Tuning an antibody Fv against an ABM domain protein

The target was an ABM domain-containing protein from Mycoplasmatota, or possibly one domain of it: MIFAKATLYQVKEEKLKGFVDYMFILTKKTRMLSNNLSFEYGFNGKDIILFERWTSLQEYENHIKTQEYSKELSTLKKMSRGVVVLYSMDTLS

The starting binder was an antibody Fv: VH: EVKLVESGEGLVKPGGSLKLSCAASGFTFSDYGMSWVRQTPEKRLDWVAYINANGRLKYYADTVKGRFTISRDNARNTLYLQMSSLKSEDTAMYYCTRHGYTEDSDDRDVWGTGTTVTVSS VL: DIVMTQSQKFMSTSVGDRVSVTCKASQNVDDDLAWYQQKSGQSPKVVIYSMSNRDSGVPDRFTGSGSGTDFTLTISNVQSEDLAEYFCHQGDQLPLTFGGGTKLEIK

Backbone model:
């Protein structure tokens, strides 16, 4: 089943430009992975929401356990006042 | 300095309604997502609802969906919880909470002092 | 939903002892794990955030540790004022969830 996740980043106002620049690079790198089906972000007011789709939950979990991804995640969190996962689910269709 | 104060406590009958308020001070309210969390008489902590910084995204626990509405007034630094169709299991202390990422002391989660809702025949 | 499990509902100890409160998450929560202390008649108060960071004013005898799904709050040299209920909390993924609590009793 395709795995879908949405994460809301409450980005620090002074870090927003840097966050978006970093997210652009991260998006390009992630979309090159054969098991990533989509990786896109958008604004919701001051918040940035990242939407991800992966071939399976297991492939997502394998990706997030890597040292490289852990560093990328830490970087995004450091530019944020808060992080909230809005949904994390297997899709039925 | 960061402060959250809930109000609107009440004793209501099953099926009744009540509106809770939370006054925020000491921080830029409009920069933060907010939640309501309740503690039952058995001391279990249950998340109730979340609203994002601009108020456009709202999420509810399954147990309250369709009955409760979270809202905020960023001009008045106030968070609200409108409760309707109240049940005895909604009896709890209700806390207002500020969402934050905890690596920075200015951004960590903050809890209010709580307000009591009692639903009883 | 991420289920947070505290298997020990009650723990009894003496002043000067070392105790460990455990918490297990049903899914990986990375380091988004907090420990809350609640004394009788008070609201919950964070003591550990981001798995291992002490909140301001929390004594050094409180330490948090763990990884991913298994977390521990350790209180060394327990003092009488540590009488409280302790909750673990994942505050990252909706629905936000809490452990059932562990009540620490001081003899």
């Amino acid at each position: 089943m395709i795995f879908a996740k949405a994460t809301l980043y409450q980005v620090k106002e002074e870090k927003l430009k840097g966050f978006v620049d970093y997210m652009f690079i991260l998006t390009k790198k992630t979309r090159m992975l054969s098991n990533n089906l989509s990786f896109e972000y958008g604004f919701n007011g001051k918040d940035i929401i990242l939407f991800e789709r992966w071939t399976s939950l297991q492939e997502y979990e394998n990706h997030i356990k890597t040292q490289e991804y852990s560093k990328e995640l830490s970087t995004l969190k450091k530019m944020s006042r808060g992080v909230v996962v809005l949904y994390s689910m297997d899709t039925l269709s | 300095e960061v402060k959250l104060v809930e109000s609107g406590e009440g004793l209501v009958k099953p099926g009744g309604s009540l509106k809770l308020s939370c006054a925020a001070s000491g921080f830029t309210f409009s920069d933060y997502g907010m939640s309501w969390v309740r503690q039952t008489p058995e001391k279990r902590l249950d998340w109730v609802a979340y609203i994002n910084a601009n108020g456009r995204l709202k999420y509810y626990a399954d147990t309250v969906k369709g009955r409760f509405t979270i809202s905020r007034d960023n001009a008045r630094n106030t968070l609200y919880l409108q409760m309707s169709s109240l049940k005895s299991e909604d009896t709890a202390m209700y806390y207002c909470t500020r969402h934050g990422y905890t690596e920075d002391s200015d951004d960590r989660d903050v809890w209010g002092t709580g307000t009591t809702v009692t639903v009883s025949s | 939903d991420i289920v947070m499990t505290q298997s020990q509902k009650f723990m009894s100890t003496s002043v000067g002892d070392r105790v460990s409160v455990t918490c297990k998450a049903s899914q990986n929560v990375d380091d988004d794990l907090a420990w809350y202390q609640q004394k009788s008649g008070q609201s919950p108060k964070v003591v550990i955030y981001s798995m291992s960071n002490r909140d301001s004013g929390v004594p050094d005898r409180f330490t948090g540790s763990g990884s991913g799904t298994d977390f521990t709050l350790t209180i060394s040299n327990v003092q009488s004022e540590d009488l409280a209920e302790y909750f673990c909390h994942q505050g990252d993924q909706l629905p936000l969830t809490f452990g059932g609590g562990t009540k620490l009793e001081i003899k």

The site centred on a target strand running from Arg81 to Ser88, with a hydrophobic middle of Val83, Val84, Val85 and Leu86. Around it lay the target's polar Gln10, Asn44 and Asp47 and several lysines. Binder residues are marked VH or VL and numbered sequentially along each chain. All structures and outcomes here were computed, not measured, and real binding may differ. Each design was built on, and compared with, the best one so far, called the baseline.

With arginine in place of VH Ala53, the first design showed severely impaired predicted binding. The alanine, in CDR-H2, had only brushed target Asp47. Arginine might seem a natural partner for that acid, but no reliable pose emerged, perhaps because a long side chain had too little room.

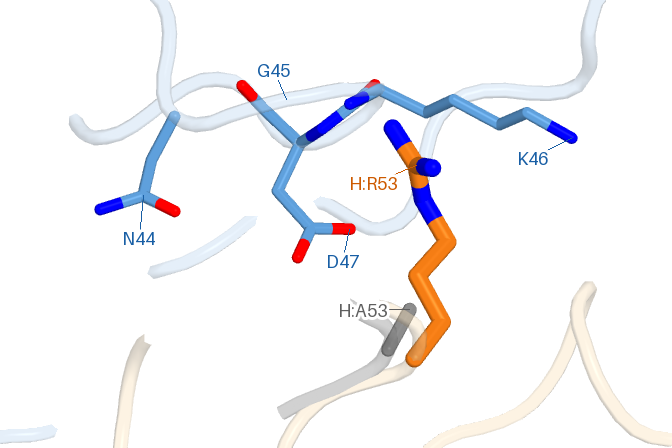
Arginine (orange) in place of VH Ala53 (gray), laid onto the baseline pose, with target Asn44, Gly45, Lys46 and Asp47 (blue). Throughout, dashed lines are the polar contacts of just the one model drawn; the discussion ignores those that don't recur across predictions.

With serine in place of VH Asn52, predicted binding came out far weaker than the baseline's. The asparagine had hydrogen-bonded to target Asn44 and Asp47, and the new design could not be placed with confidence. Serine is also polar, but was probably too short to bridge those partners.

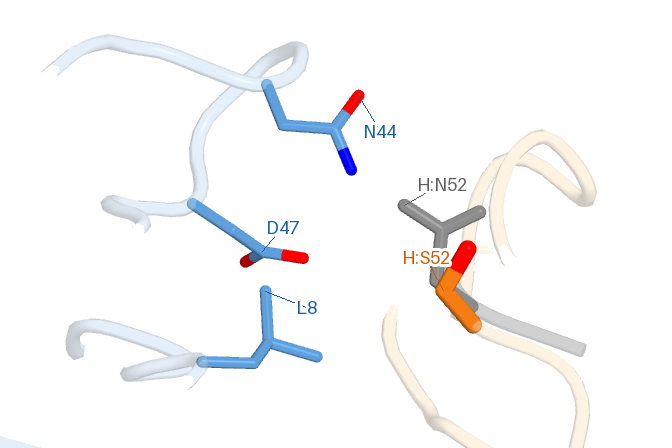
Serine in place of VH Asn52, with target Leu8, Asn44 and Asp47.

Carrying leucine in place of VL Asp32, the binder was predicted to roughly match the baseline. A CDR-L1 salt bridge to target Lys77 gave way to a faint contact, while VH His99 gained a backbone hydrogen bond to target Gln10. The bridge seemed dispensable, but with no clear gain, aspartate stayed.

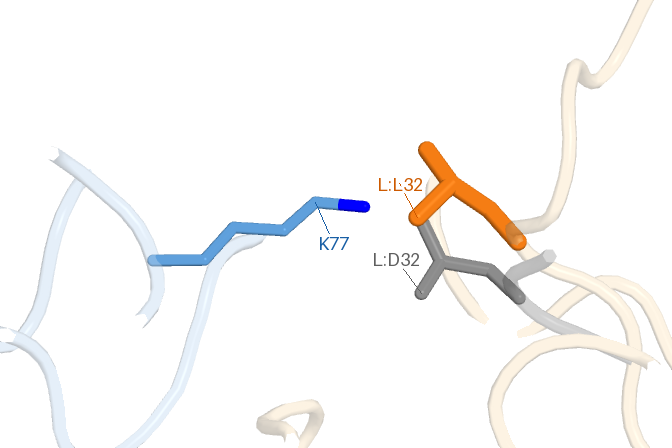
Leucine in place of VL Asp32, with target Lys77.

After tyrosine went in place of VL Asp92, the complex showed improved predicted binding. This CDR-L3 position kept its backbone hydrogen bond with target Val85, and the tyrosine also lay against that valine and hydrogen-bonded to target Lys5. A ring with a polar tip plausibly suited a spot where hydrophobic surface met charge. Elsewhere, VH Asp31 settled against target Arg81. This design became the baseline.

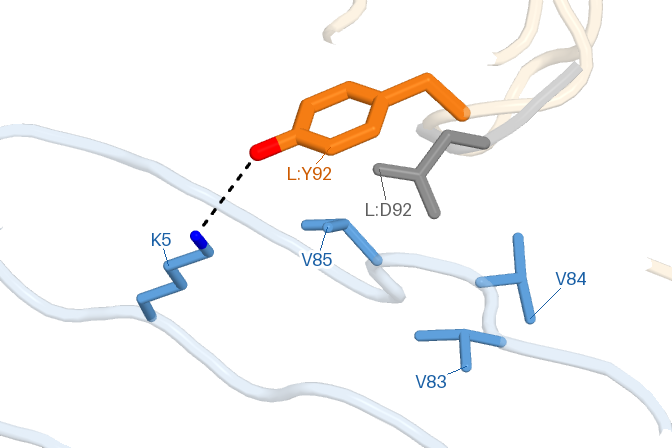
Tyrosine in place of VL Asp92, with target Lys5, Val83, Val84 and Val85.

With phenylalanine in place of VH Tyr101, computed binding came out stronger than the baseline's. In CDR-H3, the tyrosine had rested against target Lys77, whereas phenylalanine only grazed that lysine and target Val83. These contacts did not explain why removing the hydroxyl helped. The replacement was carried forward.

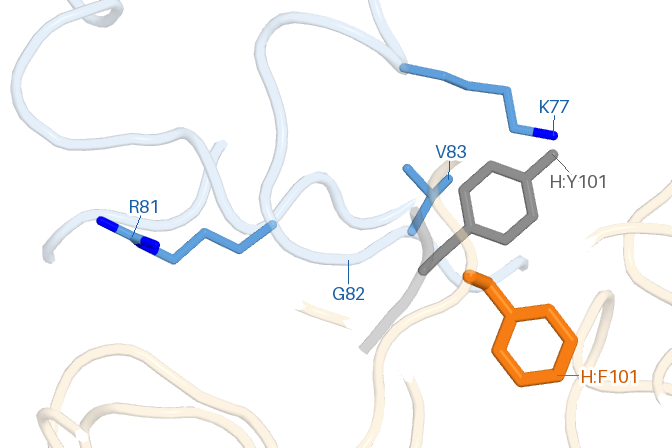
Phenylalanine in place of VH Tyr101, with target Lys77, Arg81, Gly82 and Val83.

Given phenylalanine in place of VH Glu103, the binder was predicted to fall far short of the baseline. The glutamate had made only glancing contact with target Lys78, yet the new design had no dependable pose. Its negative charge may have complemented this lysine-rich patch from a distance, or the ring may not have fitted.

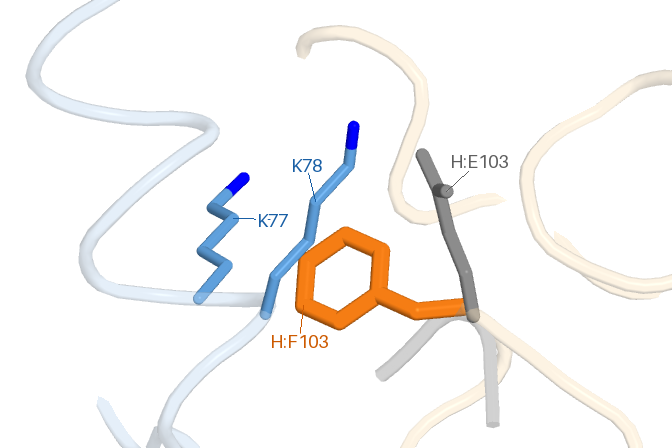
Phenylalanine in place of VH Glu103, with target Lys77 and Lys78.

Once tryptophan stood in place of VL Asp32, the complex showed impaired predicted binding. The indole lay against target Lys77 and Val83, and the aspartate's salt bridge was gone. Since leucine had given up that bridge harmlessly on an earlier baseline, bulk was the likelier problem.

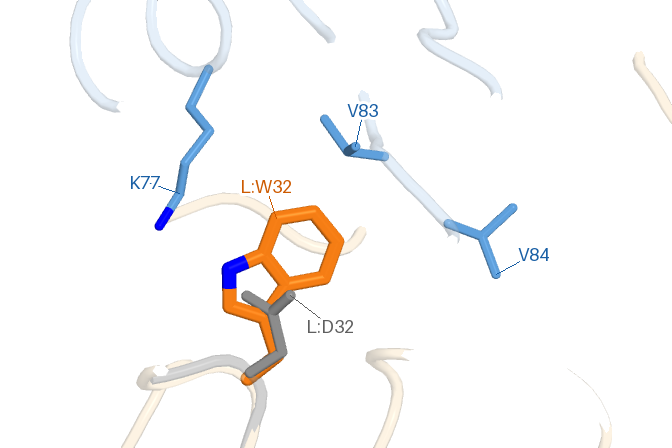
Tryptophan in place of VL Asp32, with target Lys77, Val83 and Val84.

With glutamine in place of VL Leu96, modelled binding came out much weaker than the baseline's. Leucine had lightly touched target Val84, while glutamine held no consistent target contact, and VL Asp32 lost its salt bridge to target Lys77. The hydrophobic leucine may have helped hold CDR-L3 in shape.

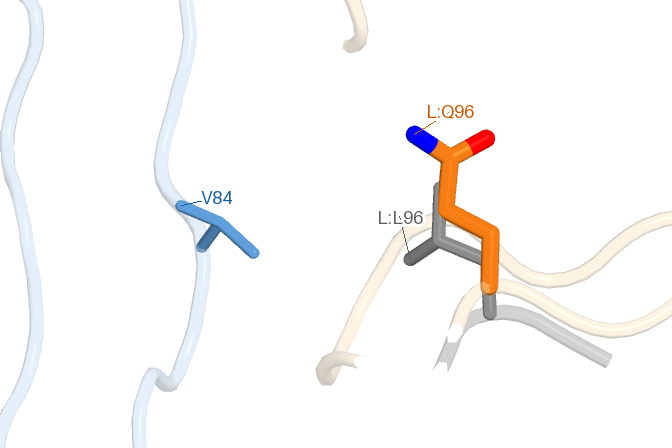
Glutamine in place of VL Leu96, with target Val84.

Carrying valine in place of VL Leu94, the binder was expected to underperform the baseline by a wide margin. The backbone hydrogen bond with target Val85 survived, but the side chain now met target Leu86 instead of Val84. Valine is shorter and branches nearer the backbone, so it probably filled this space less well.

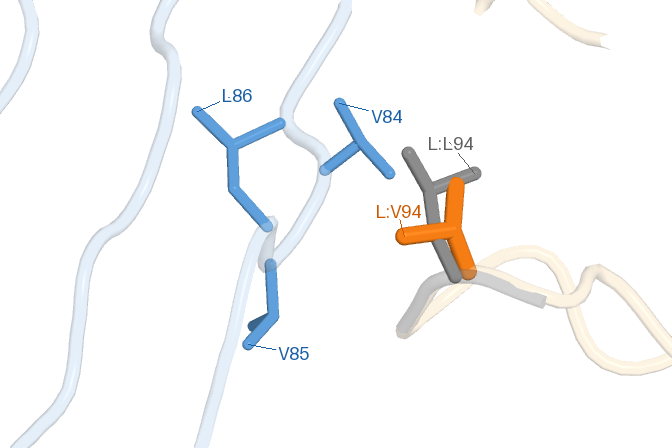
Valine in place of VL Leu94, with target Val84, Val85 and Leu86.

After leucine went in place of VH Phe101, the complex showed poorer predicted binding. The ring's light contacts with target Lys77 and Val83 disappeared, and leucine found no lasting substitute. Phenylalanine had now beaten both tyrosine and leucine, suggesting a preference for a flat, nonpolar ring.

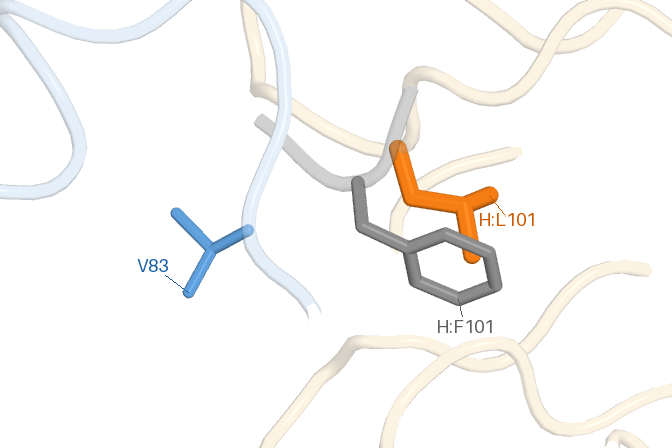
Leucine in place of VH Phe101, with target Val83.

With histidine in place of VH Leu57, computed binding came out far below the baseline's. Leucine had nestled against target Asn44, and the histidine design yielded no trustworthy pose. A rigid, more polar ring may have been unable to reproduce that fit.

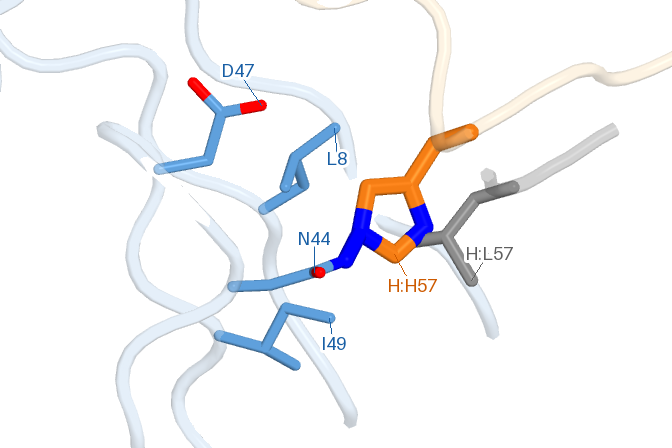
Histidine in place of VH Leu57, with target Leu8, Asn44, Asp47 and Ile49.

With aspartate back in place of VL Tyr92, the binder was predicted to trail the baseline badly. Tyrosine had engaged target Lys5 and Val85, and without it the pose became uncertain. This reversal supported the value of tyrosine, now alongside VH Phe101.

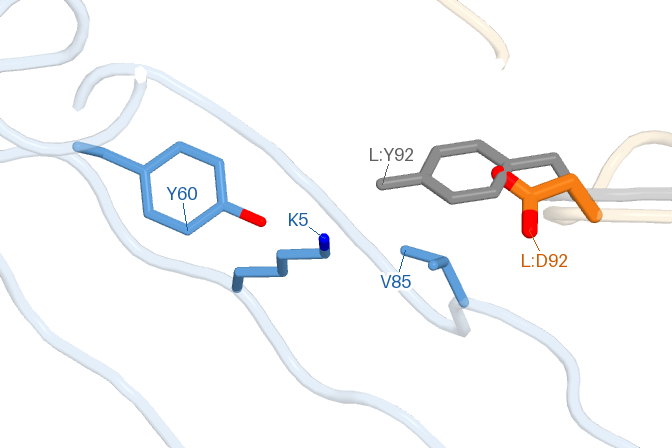
Aspartate in place of VL Tyr92, laid onto the baseline pose, with target Lys5, Tyr60 and Val85.

Once phenylalanine stood in place of VL Leu94, the complex showed greatly impaired predicted binding. The ring lay against target Val84 and Leu86, and the backbone bond with Val85 held. Elsewhere, VH Tyr50 gained contact with target Leu8, while VH His99 lost its packing against target Val84. The larger ring may have disturbed its neighbours. Together with the valine result, this suggested that leucine's shape mattered beyond its hydrophobicity.

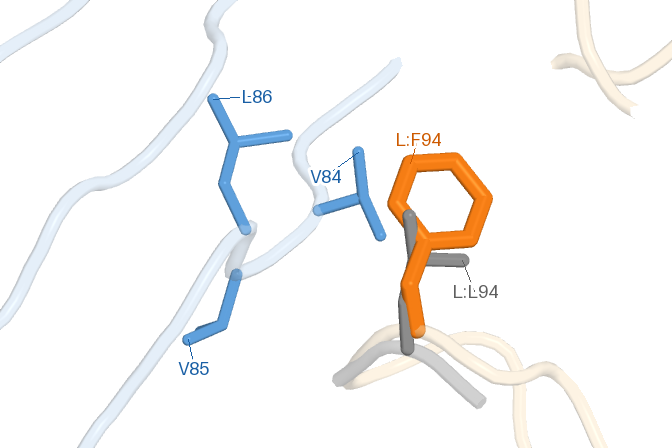
Phenylalanine in place of VL Leu94, with target Val84, Val85 and Leu86.

With glutamate in place of VL Gln93, predicted binding came out stronger than the baseline's. Glutamate kept the packing against target Val85 and added hydrogen bonds to the backbone and side chain of target Ser88. Its carboxylate, similar in size to the amide but a stronger acceptor, probably suited those donors. VH Tyr50 also gained a hydrogen bond to target Gln10 and contact with target Val84. This design became the baseline.

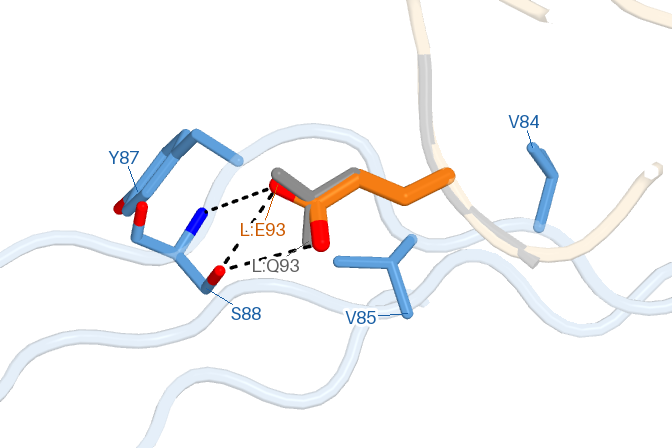
Glutamate in place of VL Gln93, with target Val84, Val85, Tyr87 and Ser88.

Given lysine in place of VH Ala53, the binder was expected to do far worse than the baseline. Alanine had sat lightly against target Asp47, but the binder now took a different pose, with the lysine against target Asp21 and its backbone hydrogen-bonded to it. As with arginine, a long, positive side chain seemed incompatible with the original fit.

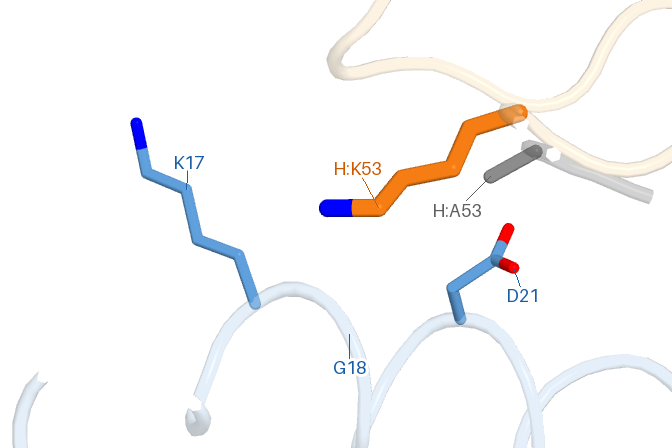
Lysine in place of VH Ala53, with the baseline binder laid onto the new pose beside target Lys17, Gly18 and Asp21.

After tyrosine went in place of VH Asn52, the complex showed sharply reduced predicted binding. The amide that had bonded to target Asn44 and Asp47 was gone, and no convincing pose was found. With both serine and tyrosine faring badly, the position appeared to need asparagine's size and bonding pattern.

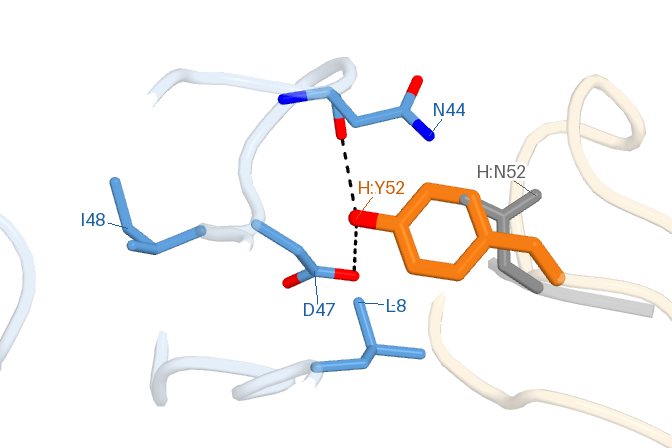
Tyrosine in place of VH Asn52, with target Leu8, Asn44, Asp47 and Ile48.

The best design overall combined VL Tyr92, VL Glu93 and VH Phe101. It was predicted to bind far better than the start, with a confidently modelled interface.

Its sequence was: VH: EVKLVESGEGLVKPGGSLKLSCAASGFTFSDYGMSWVRQTPEKRLDWVAYINANGRLKYYADTVKGRFTISRDNARNTLYLQMSSLKSEDTAMYYCTRHGFTEDSDDRDVWGTGTTVTVSS VL: DIVMTQSQKFMSTSVGDRVSVTCKASQNVDDDLAWYQQKSGQSPKVVIYSMSNRDSGVPDRFTGSGSGTDFTLTISNVQSEDLAEYFCHQGYELPLTFGGGTKLEIK

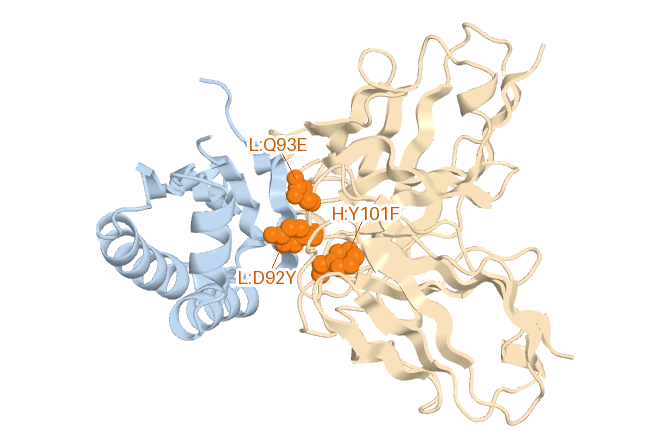
The final complex, with the target pale blue, the binder pale orange and the side chains that differ from the start as orange spheres.

The predictions favored a binder that paired its backbone with the target's hydrophobic strand, through VL Tyr92 and Leu94 at target Val85 and VH Gly100 at target Val83. In CDR-L3, they preferred a polar-tipped ring at VL 92, a carboxylate at VL 93 and leucine at VL 94 and 96. In VH, they favored a plain aromatic ring at 101, an amide at 52 facing target Asn44 and Asp47, a small residue at 53 and leucine at 57, while VH Tyr50, Tyr59 and His99 covered the target's Val84 and Leu86 patch.

Around that core, VH Asp31, Asp104 and Asp107 and VL Asp31 and Asp32 met the target's positive Lys12, Lys46, Lys77 and Arg81, although VL 32 had also tolerated leucine. The predictions argued against long basic side chains at VH 53, resizing VH Asn52 or VL Leu94, polar replacements for VH Leu57 or VL Leu96, and bulky rings in place of VH Glu103 or VL Asp32.